The target is a lipocalin-like domain-containing protein from a Marinimicrobia bacterium.

Target sequence: MKKLLLFFVLGLLACQKEDDEDLSPFVGTWTVTEKGIYQAADCSGEIDDIEWRGMKGKGVTITLEINKDGTGTETITGPEPSVTTFLWYDVGITFCFGDNCSAYTMANNQQSFSVDRTVDPYCIDENYEVTGHESKRACELASTGNQWFPKECHKTKYKRKND

Starting minibinder sequence: SIEAILARVPERVRERVREALERIRRETGSDRIDVRVYGSSPPRPDDPAGELYVRFLVIALDADGEPIPVTNVEVRVR

The two are predicted to dock like this:
């Protein structure tokens, strides 16, 4: 009886010790509600979300669990389920999955956030290796086997999962 | 046609894309099939280097015009 009470008290103290740290607005559980590619590379315009709509039609869900200790878990359900752990932090207007950082927007009284990720343009050869050509013209003139990918901006929007 | 679509797909992934196209045709009965090519994938939490992919999204439209993607064939760019 007394040993069980001691264990509960020690557990509460450990939780309270962790609760003494400043909490990021990102701590919590989130689900993806929007995912796609902006019409414009400057992250403006309509979102092409045809892939996301198809994923949802197959029963795919994507959930982030973001913890105060700097860890997180991404859980993907559906026909190809996965669980992936990651490190995270935020600084200024930037949210980072480890070293992979993107601009974010927090909205709806911290009940949603979105992340915009730009991808620089690149040229690949027929072996799927980056060629280093810096324009569409240079890429395509160098070889008929080359393929140019223009700059893109990708959006992912998360909604906080409430109890 | 599938062969016209595959002519737009690089040879290295053509068989994988063919298999996906034939599957979606069989499963949906749709003849409104296509492949879209996208550059990079969205950020992945376990991708510290920001790896680049070429994604070949195989889609079909159902009777209501909604997409039914069967698969996403990905090739990592080095």
């Amino acid at each position: 009886m007394k040993k069980l009470l001691l264990f509960f008290v020690l557990g509460l103290l450990a939780c309270q010790k962790e609760d003494d740290e400043d909490l990021s607005p990102f701590v919590g559980t989130w689900t993806v509600t929007e995912k796609g590619i902006y019409q414009a590379a400057d992250c403006s315009g309509e979102i092409d979300d045809i892939e996301w709509r198809g994923m949802k039609g197959k029963g795919v869900t994507i959930t982030l669990e973001i913890n105060k200790d700097g860890t997180g878990t991404e859980t993907i359900t559906g026909p190809e389920p996965s669980v992936t752990t990651f490190l995270w932090y935020d600084v200024g207007i930037t949210f980072c999955f480890g070293d992979n950082c993107s601009a974010y927007t927090m909205a709806n009284n911290q009940q949603s956030f979105s992340v915009d990720r730009t991808v620089d343009p690149y040229c690949i050869d027929e072996n799927y290796e980056v060629t280093g050509h810096e324009s569409k013209r240079a890429c395509e003139l160098a070889s008929t086997g080359n393929q140019w990918f223009p700059k893109e901006c990708h959006k992912t929007k998360y909604k906080r999962k409430n109890d | 046609s599938i062969e016209a679509i595959l002519a737009r797909v690089p040879e290295r992934v053509r068989e994988r894309v063919r298999e996906a196209l034939e599957r979606i045709r069989r499963e949906t009965g749709s003849d409104r099939i296509d492949v879209r090519v996208y550059g990079s994938s969205p950020p992945r939490p376990d991708d510290p280097a920001g790896e680049l992919y070429v994604r070949f999204l195989v889609i079909a439209l159902d009777a209501d015009g909604e997409p039914i993607p069967v698969t996403n064939v990905e090739v990592r760019v080095r």

All structures and effects described here are computed predictions, judged at the binding interface, and none is measured.

## Variant 1: p.Val54Asp

Binder Val54, on the second strand, rests against the target's Tyr128 and Phe149. With aspartate there, the variant is expected to be a far weaker binder, so the starting sequence remains the working design. No reliable bound arrangement emerges, probably because burying a charge against two aromatic rings is costly.

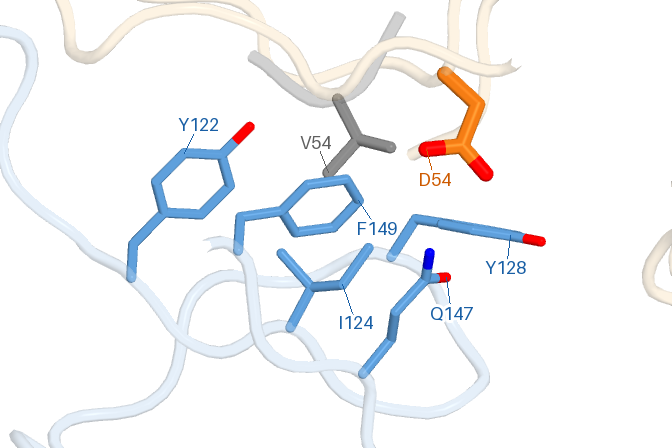
The p.Val54Asp site, with the old side chain in gray, the new in orange, and target residues including Tyr128 and Phe149 in blue. The close-ups each come from a single predicted structure, whose polar contacts are dashed; the text follows the consensus of the predictions, so the two can differ.

## Variant 2: p.Tyr38Arg

On the binder's first strand, Tyr38 touches target Ile37 and hydrogen-bonds to target Asp48. Arginine is expected to make a far stronger binder, and this becomes the working design. Arg38 takes over a salt bridge to Asp48 from binder Arg36. New hydrogen bonds join binder Ser40 and Tyr53 to target Tyr122, and binder Arg44 to target Ser82. Removing the bulky ring may let these neighbours settle, which could matter more than the added charge.

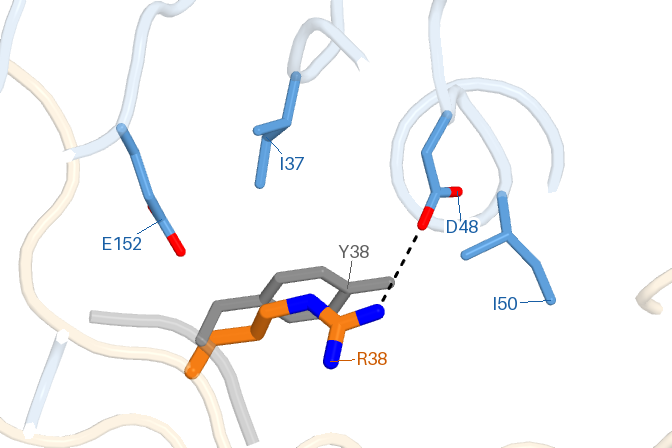
The p.Tyr38Arg site with target Ile37, Asp48 and Ile50.

## Variant 3: p.Phe56Tyr

Binder Phe56, on the second strand, only grazes target Tyr128. The tyrosine variant is expected to be a stronger binder and is carried forward. Tyr56 hydrogen-bonds to Tyr128, which also gains contact with binder Val13. Although a few contacts disappear elsewhere, the added hydroxyl plausibly anchors a ring that was already within reach.

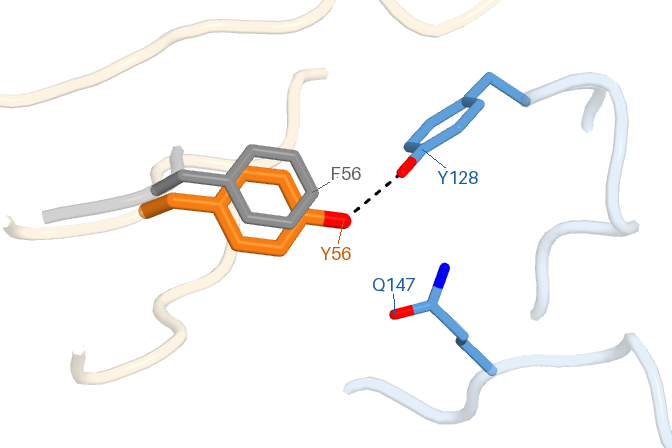
The p.Phe56Tyr mutation beside target Tyr128 and Gln147.

## Variant 4: p.Ser41Met

Ser41, in a binder loop, makes marginal contact with target Val119 and His154. Methionine leaves predicted binding about the same and is not kept. It lies against His154, but that contact may only repay the cost of ordering a flexible side chain.

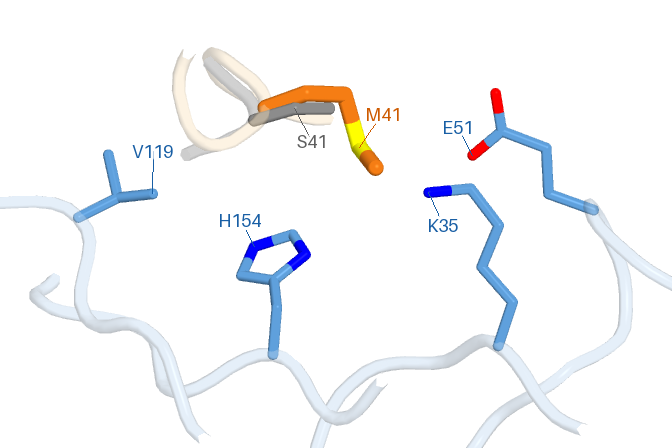
The p.Ser41Met site with target Val119 and His154.

## Variant 5: p.Pro42Tyr

In the same loop, binder Pro42 nestles against target Arg117, Val119 and His154. A weaker binder is expected with tyrosine, so proline stays. Tyr42 scarcely reaches Arg117, and the backbone of binder Pro43 loses its hydrogen bond to that residue, although binder Ser41 gains bonds to it. The loop seems to rearrange without proline's constraint.

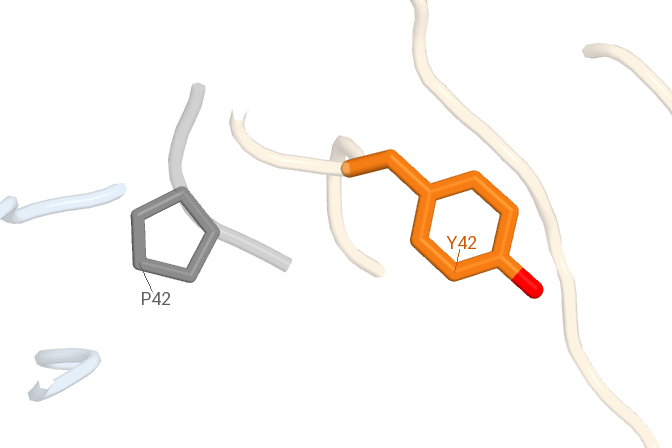
The p.Pro42Tyr site, with the old binder laid onto the new pose.

## Variant 6: p.Arg78Pro

The binder's terminal Arg78 forms backbone-to-backbone hydrogen bonds with target Tyr128 and Val130. The proline variant is expected to bind about as well, and the working design is unchanged. Pro78, which has no amide hydrogen to donate, loses these bonds and merely brushes Tyr128. Pairing at a chain end may be too easily frayed to contribute much.

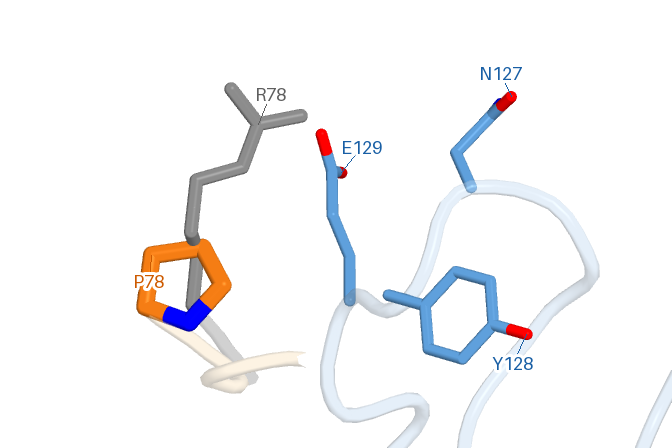
The p.Arg78Pro mutation near target Asn127, Tyr128 and Glu129.

## Variant 7: p.Val70Leu

Binder Val70, on the third strand, touches target Gly54, and its backbone hydrogen-bonds to target Lys58. Leucine is expected to give a comparable binder and is set aside. It preserves both contacts and also reaches target Glu51, a polar partner that probably offers little reward for extra hydrocarbon.

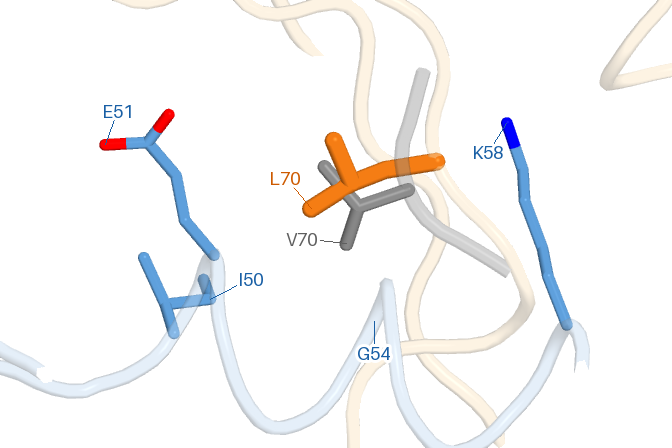
The p.Val70Leu site with target Glu51, Gly54 and Lys58.

## Variant 8: p.Pro42Arg

Arginine replaces binder Pro42, whose ring meets target Arg117, Val119 and His154. This variant is expected to be a far weaker binder and is dropped. Arg42 makes only glancing contact with Arg117. Binder Ser41 gains bonds to Arg117, but binder Pro43 and Ser40 lose hydrogen bonds to target Arg117 and Tyr122, respectively. Repulsion between the arginines may compound the loss of proline's shape.

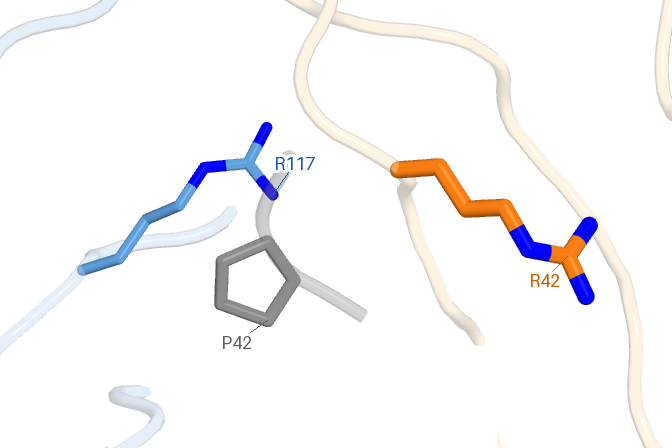
The p.Pro42Arg site and target Arg117, with the old binder laid onto the new pose.

## Variant 9: p.Pro42Ser

Here a small polar residue takes the place of binder Pro42 against target Arg117, Val119 and His154. The expected result is a weaker binder, and proline is retained. Ser42 only skims Arg117 and His154, and binder Pro43 again loses its backbone bond to Arg117. Since small and large replacements share this loss, proline's rigid, compact ring is probably what suits the site.

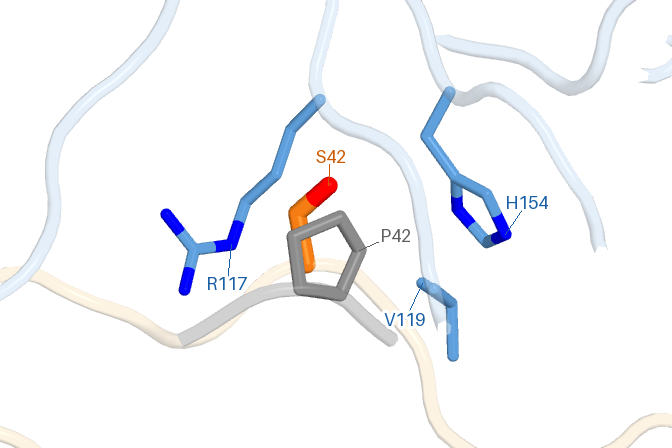
The p.Pro42Ser mutation beside target Arg117, Val119 and His154.

## Variant 10: p.Arg38Ile

Binder Arg38 forms a salt bridge with target Asp48. With isoleucine, the design is expected to be a weaker binder, so arginine remains. Ile38 leans on target Ile37 and binder Arg36 recovers the bridge, but binder Ser40 loses its hydrogen bonds to target Tyr122. A side chain branched close to the backbone may displace the adjoining loop.

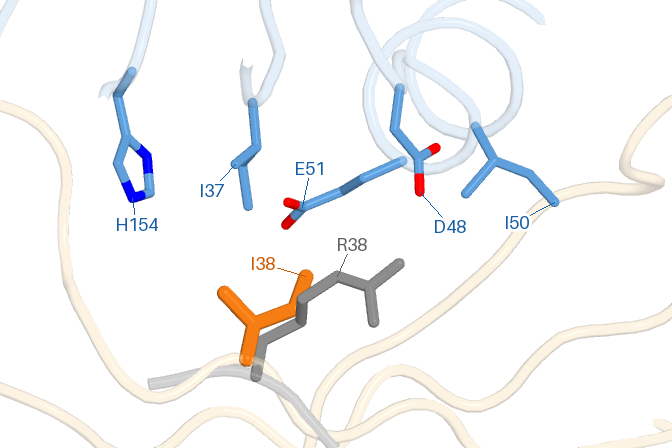
The p.Arg38Ile site with target Ile37 and Asp48.

## Variant 11: p.Pro69Asp

Binder Pro69, on the third strand, lies against target Lys58. Aspartate is expected to yield a stronger binder and joins the working design. Asp69 still touches Lys58, while binder Ile68 gains backbone pairing with that lysine and binder Val70 reaches target Met55. No salt bridge appears, so a freer backbone may be responsible, perhaps helped by general charge attraction.

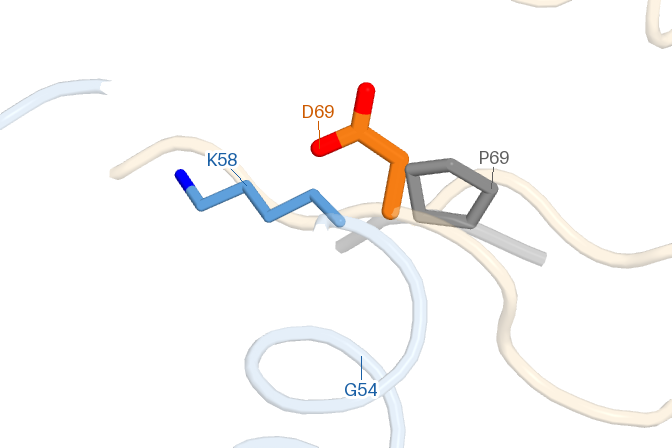
The p.Pro69Asp mutation near target Gly54 and Lys58.

## Variant 12: p.Tyr53Thr

On the second strand, binder Tyr53 hydrogen-bonds through its backbone to target Tyr122. Neither a stronger nor a weaker binder is expected with threonine, which is not adopted. Thr53 makes the same bond, suggesting that the ring adds little to recognition.

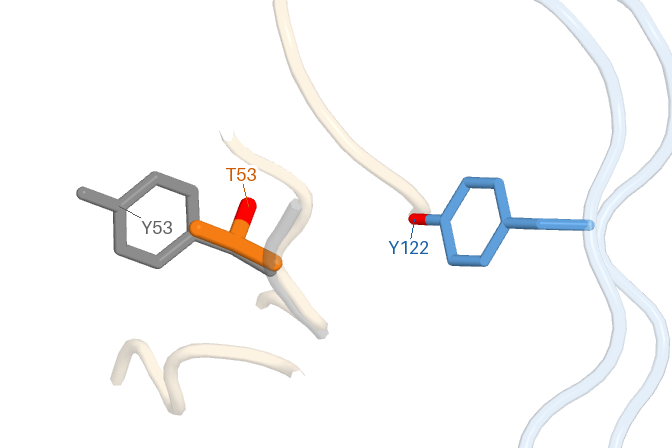
The p.Tyr53Thr site with target Tyr122.

## Variant 13: p.Arg38Ala

In the working design, binder Arg38 touches target Ile37 and bridges to target Asp48. The alanine variant is expected to be a similarly strong binder, and arginine stays. Ala38 has only faint contact with target Phe149, so the salt bridge appears dispensable. The earlier gain more likely reflects removal of tyrosine, with both slender arginine and small alanine leaving room for the neighbouring loop.

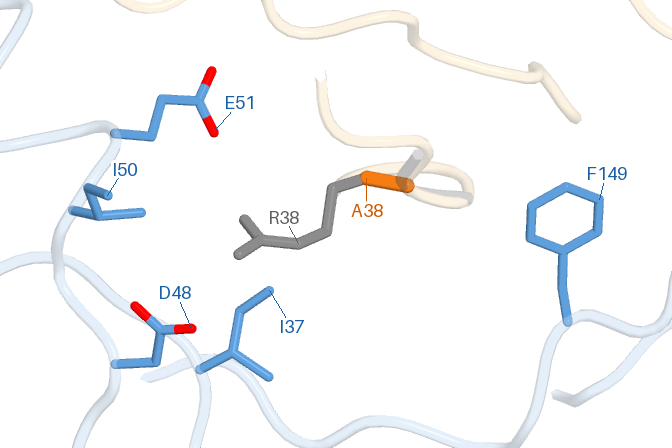
The p.Arg38Ala site with target Ile37, Asp48 and Phe149.

## Variant 14: p.Val37Asn

Binder Val37, on the first strand, sits against target Phe149. Predicted binding is essentially unchanged with asparagine, and valine is kept. Asn37 holds that contact and adds a hydrogen bond to target Gln147, which may just offset the cost of stripping water from the amide.

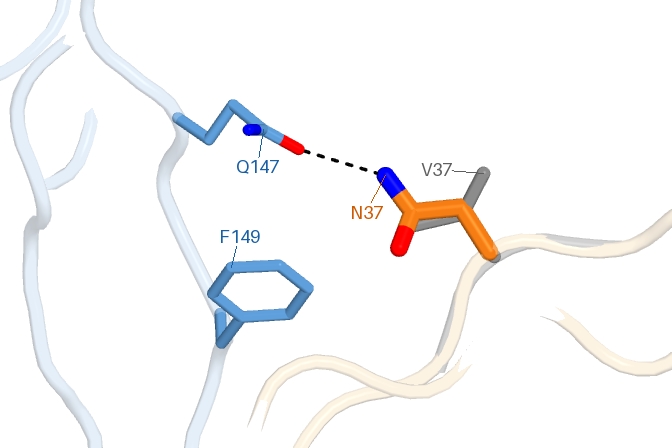
The p.Val37Asn mutation beside target Gln147 and Phe149.

## Variant 15: p.Ile68Val

Binder Ile68, on the third strand, pairs with the backbone of target Lys58. Valine is expected to make an equivalent binder and is not carried forward. The pairing persists, presumably because both residues suit a strand and the bond needs no side-chain atoms.

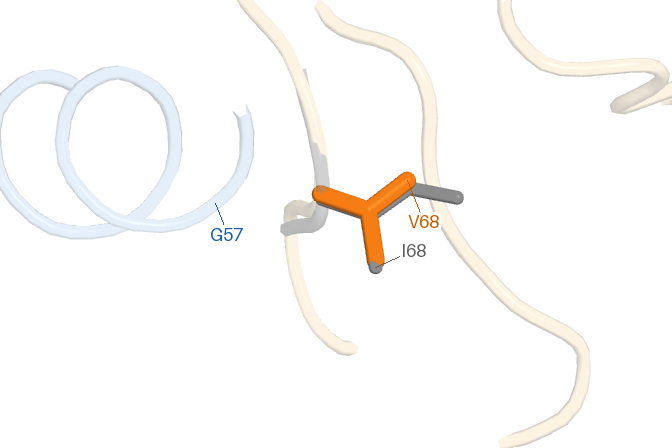
The p.Ile68Val site with target Gly57.

## Variant 16: p.Arg44Glu

The binder's loop residue Arg44 forms a salt bridge with target Glu74 and hydrogen bonds with target Ser82 and Thr84. After the charge reversal, the variant is expected to bind about as strongly, and the working design stands. Glu44 gives up those bonds and places a like charge near Glu74. The contacts do not explain this tolerance.

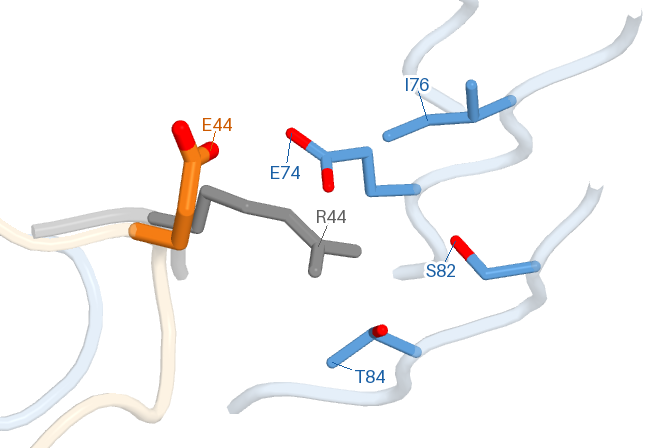
The p.Arg44Glu mutation near target Glu74, Ser82 and Thr84.

## Variant 17: p.Pro67Gln

Pro67, in a binder loop, rests on the target's helical residues Ile50 and Arg53. Glutamine is expected to produce a weaker binder and is left out. Gln67 hydrogen-bonds to Arg53 and the Ile50 backbone, and binder Asp69 gains a salt bridge to target Lys58. However, binder Glu66 loses its bridge to Arg53, and binder Ile68 its pairing with Lys58. Proline likely holds this stretch in a shape worth more than the new bonds.

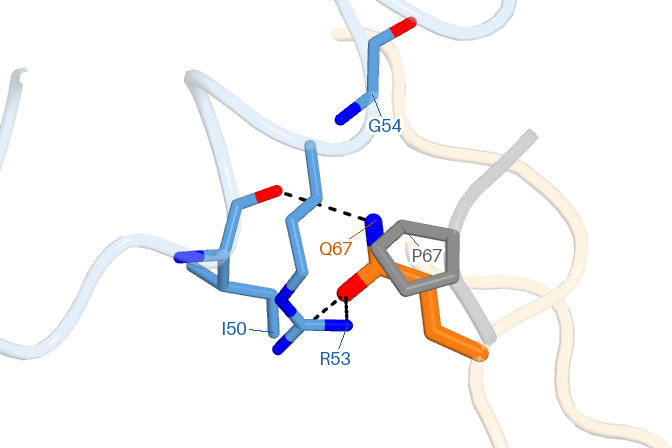
The p.Pro67Gln site with target Ile50, Arg53 and Gly54.

## Variant 18: p.Leu57Tyr

Binder Leu57, on the second strand, contacts target Glu51. A binder of similar strength is expected with tyrosine, so leucine remains. Tyr57 also touches Glu51, whose salt bridge passes from binder Arg55 to Arg38, while binder Ile68 loses its pairing with target Lys58. The larger ring seems to redistribute contacts without net benefit.

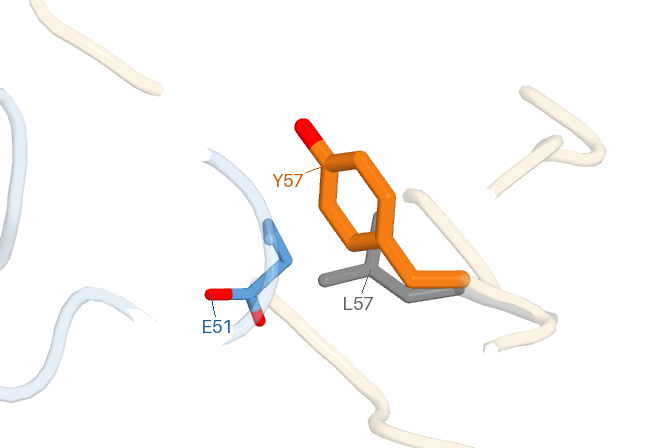
The p.Leu57Tyr mutation beside target Glu51.

## The resulting design

The best design carries p.Tyr38Arg + p.Phe56Tyr + p.Pro69Asp and is expected to be a far stronger binder than the start, with a confidently predicted interface.

Final sequence: SIEAILARVPERVRERVREALERIRRETGSDRIDVRVRGSSPPRPDDPAGELYVRYLVIALDADGEPIDVTNVEVRVR

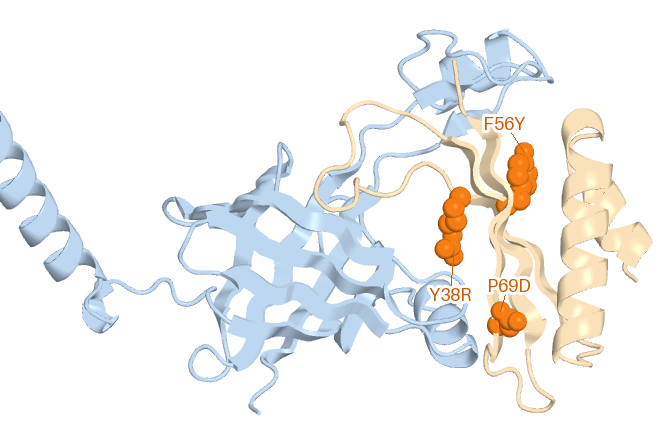
The whole final complex, with the target in pale blue, the binder in pale orange, and side chains that differ from the start as orange spheres.

## What the target favors

At the target's Tyr128 and Phe149, the predictions favor a nonpolar binder residue such as Val54, with Tyr56 supplying a hydrogen bond nearby. They also favor two binder prolines: Pro42 against target Arg117, Val119 and His154, and Pro67 against target Ile50 and Arg53. At binder position 69, beside target Lys58, aspartate is preferred to proline. Binder position 38 does best with arginine or alanine, apparently because these let binder Ser40 engage target Tyr122.

The binder substitutions to avoid are aspartate at 54, tyrosine or isoleucine at 38, and replacement of Pro42 or Pro67. The mutations tried at 37, 41, 44, 53, 57, 68, 70 and 78 leave predicted binding about level, even where contacts are gained or lost. Overall, the predictions favor side chains that keep the binder's loops and strands seated against the target over those that merely add a local contact.